Side chain substitutions in a minibinder against a Prevotellaceae protein

Target sequence: MSTLSTRFRWLLALFLLFGTFSAGAQKAKPQCYAKIELSHTPKFVGDSCLVNIVLYANLPFVEFKSKDTAKQKIKGGTLRHTADGAVDHQQQVRDNGQTMFAFIARQYVLRCESAGKIELPAQNFEVQLGTYVIEENPYDFFSPSRLRLVGRHRLKAKSSQQTLEIEERPKRTTREVMRSGQQVI

Starting binder sequence: MRRRYVLTLNFSLSEDEDGRPIRTVRVRLSDDDDDDDDDDDVVEATLRGSPDDPFRDVLLRVVDLVRRRRR

The predicted pose of the binder on its target:
Amino acid sequence: MSTLSTRFRWLLALFLLFGTFSAGAQKAKPQCYAKIELSHTPKFVGDSCLVNIVLYANLPFVEFKSKDTAKQKIKGGTLRHTADGAVDHQQQVRDNGQTMFAFIARQYVLRCESAGKIELPAQNFEVQLGTYVIEENPYDFFSPSRLRLVGRHRLKAKSSQQTLEIEERPKRTTREVMRSGQQVI
Amino acid sequence: MRRRYVLTLNFSLSEDEDGRPIRTVRVRLSDDDDDDDDDDDVVEATLRGSPDDPFRDVLLRVVDLVRRRRR
Repeated sequence: MSTLSTRFRWLLALFLLFGTFSAGAQKAKPQCYAKIELSHTPKFVGDSCLVNIVLYANLPFVEFKSKDTAKQKIKGGTLRHTADGAVDHQQQVRDNGQTMFAFIARQYVLRCESAGKIELPAQNFEVQLGTYVIEENPYDFFSPSRLRLVGRHRLKAKSSQQTLEIEERPKRTTREVMRSGQQVI
Repeated sequence: MRRRYVLTLNFSLSEDEDGRPIRTVRVRLSDDDDDDDDDDDVVEATLRGSPDDPFRDVLLRVVDLVRRRRR
């Protein structure tokens, strides 16, 4: 077998394989997910924290809708609804090595009222993602460039249920009581 | 007749000399015309602003940038 003929056939096979991928630019499949993110992890009865429900997507958010009522009842504490987000607040962040659009869709203050487990409920969202394009007429310099939204995708996103473990506060020691001045009365 | 450029944004945070946060937006425009080679029409630019600026305002600044650079 001629070495030149064999190398040529290998080059043709590689070209056809990579040429196919190059001819069809792959678009990322639309993805959206939700996470519950705390300002800090509460440890004791009486602790409070912010609870952010954050939406993440690999395309810009166009709109979103919560499928759950804002008021939420939980065992062992209270969730006080403080804010709903807007897609205008979206930013880009890194998540699991990927660059994602993200914004806080809903915010609560959690107050831990009982020791034991507190379960933060999952929440459901419907979102619309899209791709922005600039359209222009290269033959008419006076026609304004226009921003267009294309490729609208409707997705559902659900945050995971999250469990917190809350303890009774440690009892105050004699040293702590004396430092606070409670024995002075 | 009309050309389309797919908009890609890449945000980064830094600080100015006074410690105020700056959001740098790297803007990339790619040709979406299936009949042409995509490498020929890439436009890149950088916008500096506040991280608190709404996303809509970033988009409007991109439109203004394109209008000024394409003339």

The target is an organic solvent tolerance-like N-terminal domain-containing protein from a Prevotellaceae bacterium, and the binder has 71 residues. All structures and effects on binding described here are computed predictions, not measurements.

The binder's first strand pairs through backbone hydrogen bonds with the target strand running from Tyr132 to Glu136, then continues to target Gln91 and Gln92. The binder's helix covers a largely hydrophobic surface formed by target Pro60, Phe101, Tyr132, Ile134 and Leu147, with salt bridges to target Asp88 at one end and Glu136 at the other. Each mutant is built on the running best, initially the starting design, and compared with it.

L7A/R70K has far lower predicted affinity. In the starting design, binder Leu7 rests against target Tyr132, and binder Arg70 forms the salt bridge to target Glu136. Alanine probably gives up that packing, while lysine keeps the charge with less reach. The mutant cannot be placed reliably on the target, so its contacts are unknown.

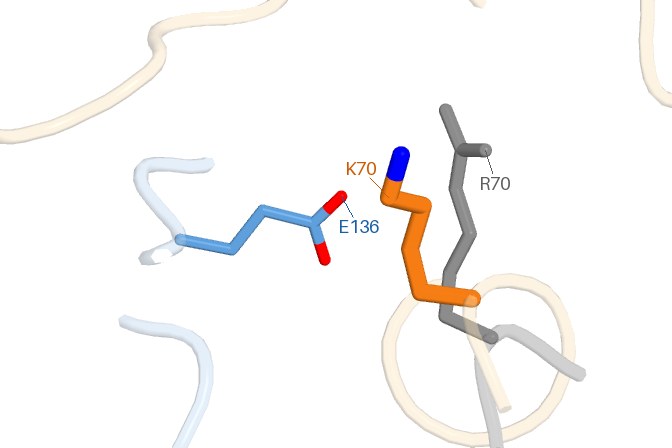
R70K beside target Glu136, overlaid on the earlier pose, with the old side chain gray, the new one orange and target residues blue. Each close-up shows one of several predicted models, with close polar atoms joined by dashes; the text follows the consensus of the predictions, so the two can differ.

V66M/R71L also lowers predicted affinity sharply. Binder Val66 sits in the helix against target Ile134, whereas the terminal Arg71 only grazes target Phe141. A longer methionine may fit poorly in valine's space, but without a dependable model of the complex, neither substitution can be singled out.

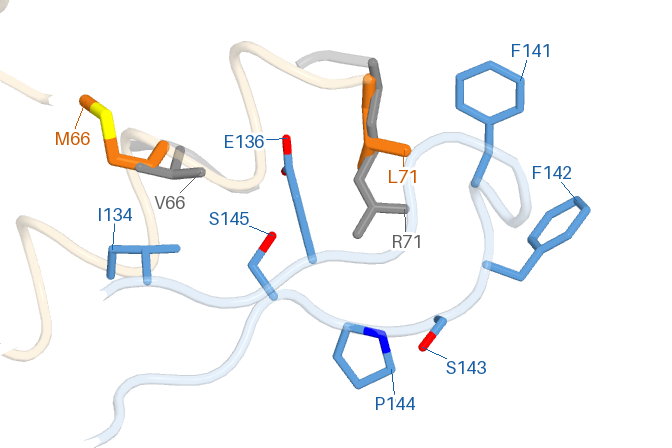
V66M/R71L overlaid on the earlier pose, near target Ile134, Glu136 and Phe141 to Ser145.

With R4V/Y5F, predicted affinity is much lower. Binder Arg4 lies across target Val133 and Glu135, forming a salt bridge with the latter, and binder Tyr5 hydrogen bonds to target Glu136. The mutant's position is uncertain, but it lacks both the charge and the hydroxyl that engaged these glutamates, which could explain the loss.

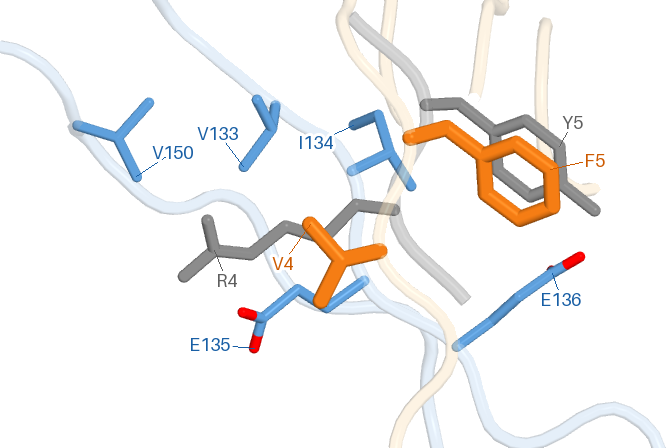
R4V/Y5F superimposed on the earlier pose, along target Val133 to Glu136.

Predicted affinity falls steeply for L59H/R67L. In the binder helix, Leu59 nestles against target Tyr132 and Leu147, and Arg67 hydrogen bonds to the backbone of target Ser145. Histidine brings polarity to a hydrophobic contact, and a leucine side chain cannot donate a hydrogen bond. Either might matter, and no reliable complex emerges.

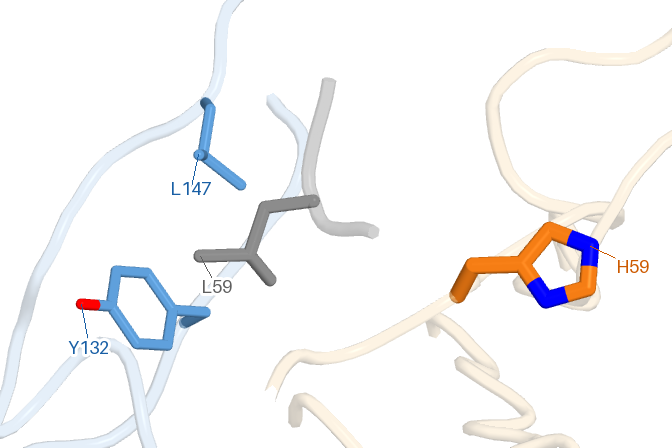
L59H laid over the earlier pose, with target Tyr132 and Leu147.

R56E/R71K gives a far lower predicted affinity. Binder Arg56 packs against target Asp88 and pairs with its charge, so glutamate would put two acids side by side. That repulsion seems a likelier cause than the conservative change at the binder's terminus, although the mutant's placement is too doubtful to confirm it.

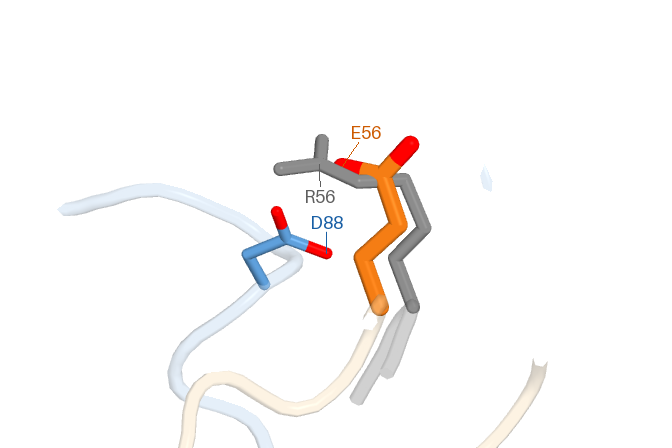
R56E next to target Asp88, overlaid on the earlier pose.

For Y5F/L7F, predicted affinity is again much lower. Binder position 5 loses the hydroxyl suited to target Glu136, and position 7 presents a rigid ring where leucine met target Tyr132. The extra bulk could disturb the strand pairing, but the new contacts are unresolved.

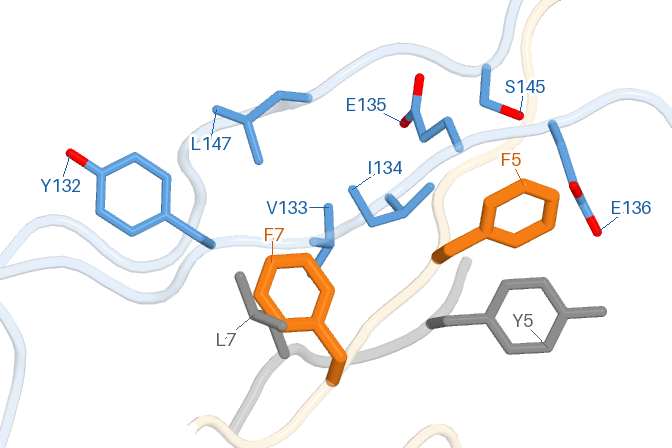
Y5F/L7F on the earlier pose, with target Tyr132 to Glu136 and Leu147.

V63S/R71Y brings a large drop in predicted affinity. Binder Val63 faces target Leu147, for which a small, polar serine is probably a poor partner. The terminal tyrosine replaces an arginine that hardly reached the target, and with no trustworthy placement its contribution is unknown.

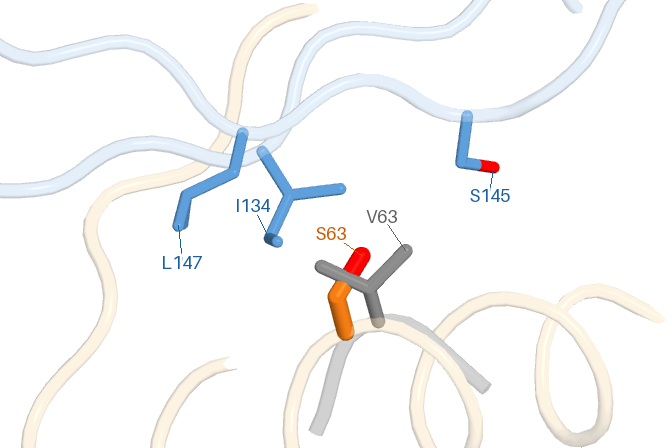
V63S overlaid on the earlier pose, among target Ile134, Ser145 and Leu147.

Y5F/L59A leaves predicted affinity far below that of the running best. Besides removing the hydroxyl of binder Tyr5, it trims binder Leu59 to a methyl side chain. This could leave a gap over target Tyr132 and Leu147, though the model settles on no convincing arrangement.

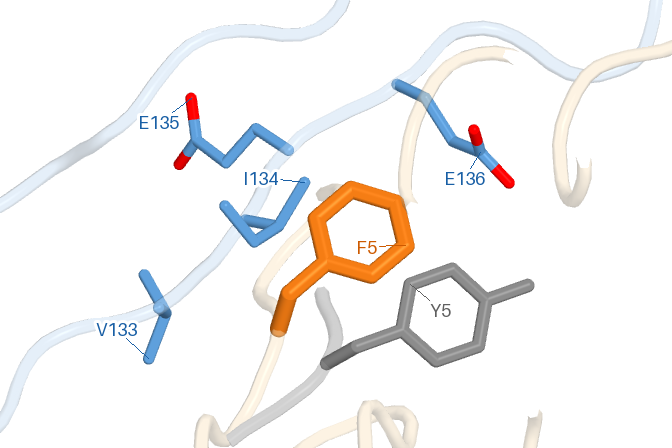
Y5F superimposed on the earlier pose, beside target Val133 to Glu136.

M1I/L59Y is predicted to have much lower affinity. Binder Met1 only brushes target Asn137 and Pro138, so suspicion falls on position 59, where tyrosine may be too large for the space beside target Tyr132 and Leu147. The bound geometry is uncertain, but polar, smaller and larger replacements of this leucine have now all accompanied heavy losses.

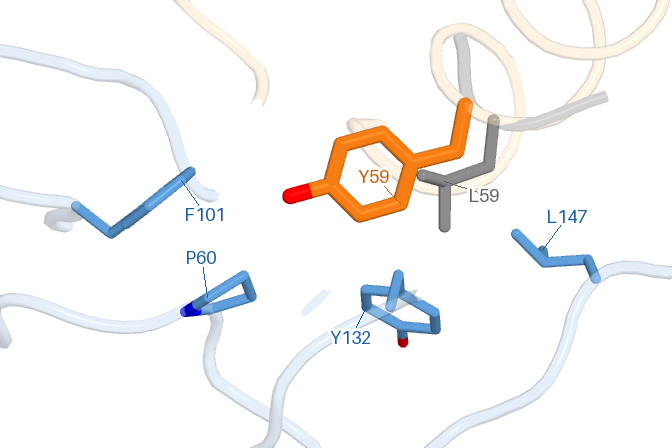
L59Y laid over the earlier pose, with target Pro60, Phe101, Tyr132 and Leu147.

R4K/R56Q lowers predicted affinity greatly. The original binder arginines form salt bridges with target Glu135 and Asp88, respectively. Lysine retains the charge but lacks arginine's broad, flat end group, and neutral glutamine cannot form a salt bridge. Poorer charge pairing is plausible, although the mutant's contacts cannot be assigned reliably.

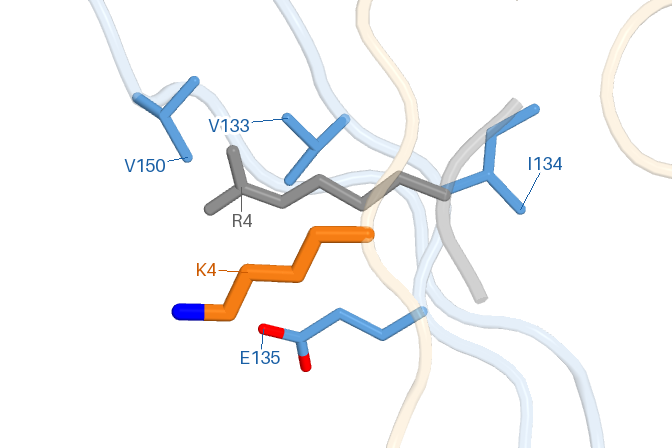
R4K with target Val133, Ile134, Glu135 and Val150.

Predicted affinity is far lower with R4Y/N10G. Tyrosine removes the charge facing target Glu135. Binder Asn10 scarcely meets target Gln92, but a flexible glycine there may destabilize the binder strand. No dependable complex results, and the starting design remains the running best.

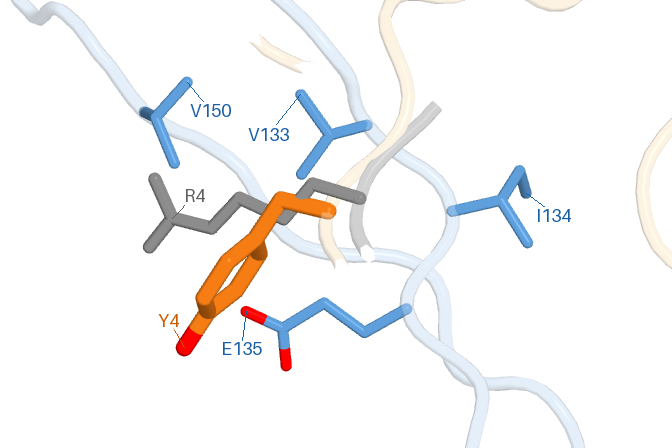
R4Y overlaid on the earlier pose, near target Val133 to Glu135 and Val150.

Predicted affinity is higher with F11M/R71Q, which becomes the running best. Like the phenylalanine before it, binder Met11 packs against target Gln91 and Gln92 and makes a backbone hydrogen bond to Gln92. It also reaches target Phe101, perhaps because its flexible chain can bend where a ring cannot. Binder Gln71 has no lasting target contact, and binder Arg3 loses its packing against target Pro138. The contacts point to Met11 as the source of the gain, but it is not tested alone.

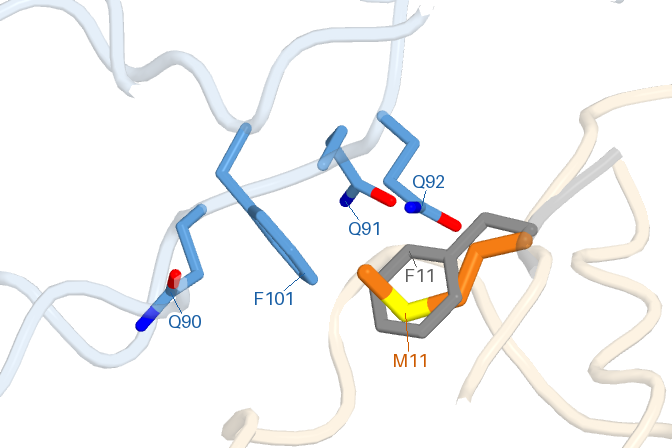
F11M with target Gln90, Gln91, Gln92 and Phe101, the old binder overlaid on the new pose.

R4Y/N10G, repeated on the new running best, gives much lower predicted affinity. This time the contacts can be read. Binder Tyr4 hydrogen bonds to target Glu135 and lies against it, but the salt bridge and the packing with target Val133 are gone. Binder Gly10 skims target Gln92, where asparagine skimmed both Gln92 and Phe21. A neutral hydrogen bond may be a poor exchange for the charge pair, and glycine may carry its own cost.

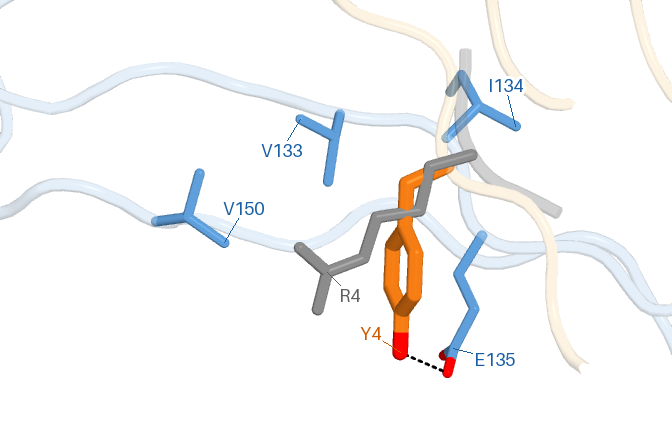
R4Y beside target Val133, Ile134, Glu135 and Val150.

M1W/L9F raises predicted affinity, and both substitutions are carried forward. Binder Leu9 contributed a backbone hydrogen bond to target Gln92. Phe9 keeps it and adds packing against target Pro60 and Phe101, both good partners for an aromatic ring. Binder Trp1 only grazes target Pro138, so Phe9 is the likelier contributor. Elsewhere, binder Leu7, Phe55 and Arg67 gain packing with target Ile134, Tyr132 and Ser145, respectively. Binder Leu29 loses its packing with target Ile134, as does binder Met11 with target Phe101, suggesting that Phe9 takes over the latter contact.

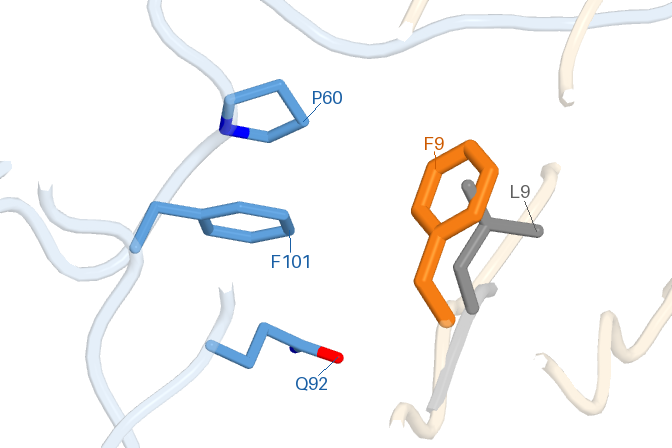
L9F with target Pro60, Gln92 and Phe101.

L7Y/L59I sends predicted affinity far lower and is not kept. In the running best, binder Leu7 fits against target Tyr132 and Ile134, and binder Leu59 against target Tyr132 and Leu147. Tyrosine adds bulk and a polar tip, while isoleucine branches closer to the backbone and suits a helix less well. Either could upset the fit, though the mutant cannot be positioned with confidence.

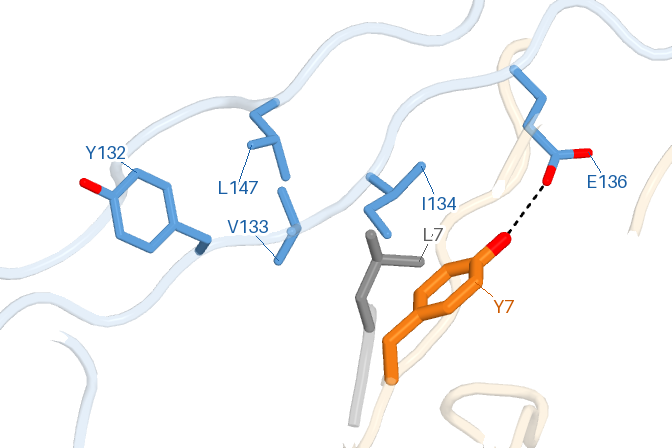
L7Y among target Tyr132, Val133, Ile134, Glu136 and Leu147.

The best design overall carries M1W/L9F/F11M/R71Q. Its predicted affinity is far higher than that of the starting design, and its interface is modelled with confidence.

Final binder sequence: WRRRYVLTFNMSLSEDEDGRPIRTVRVRLSDDDDDDDDDDDVVEATLRGSPDDPFRDVLLRVVDLVRRRRQ

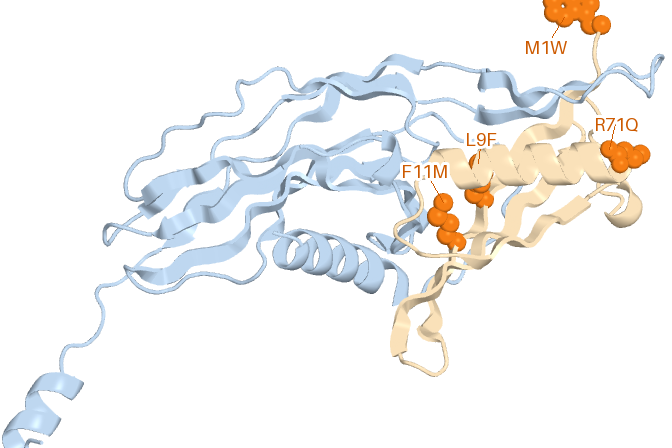
The final complex, with the target pale blue, the binder pale orange and side chains that differ from the start as orange spheres.

Because substitutions were made in pairs, preferences at single positions are inferences. The predictions favor a binder strand paired with target Tyr132 to Glu136, with compact aliphatic side chains (binder Leu7, Leu59, Val63 and Val66) covering target Tyr132, Ile134 and Leu147. Over target Pro60 and Phe101 they favor aromatic rings, binder Phe9 and the unchanged Phe55, with a flexible Met11 nearby against target Gln91 and Gln92.

Around this core, they favor matched polar partners: binder Arg4, Arg56 and Arg70 for target Glu135, Asp88 and Glu136, respectively, binder Tyr5 for target Glu136, and binder Arg67 for the backbone of target Ser145. Binder positions 1 and 71 appear to contribute little direct contact. The predictions argue against replacing the salt-bridging arginines, removing the Tyr5 hydroxyl, putting glycine in the binder strand, or changing the size, branching or polarity of the aliphatic core.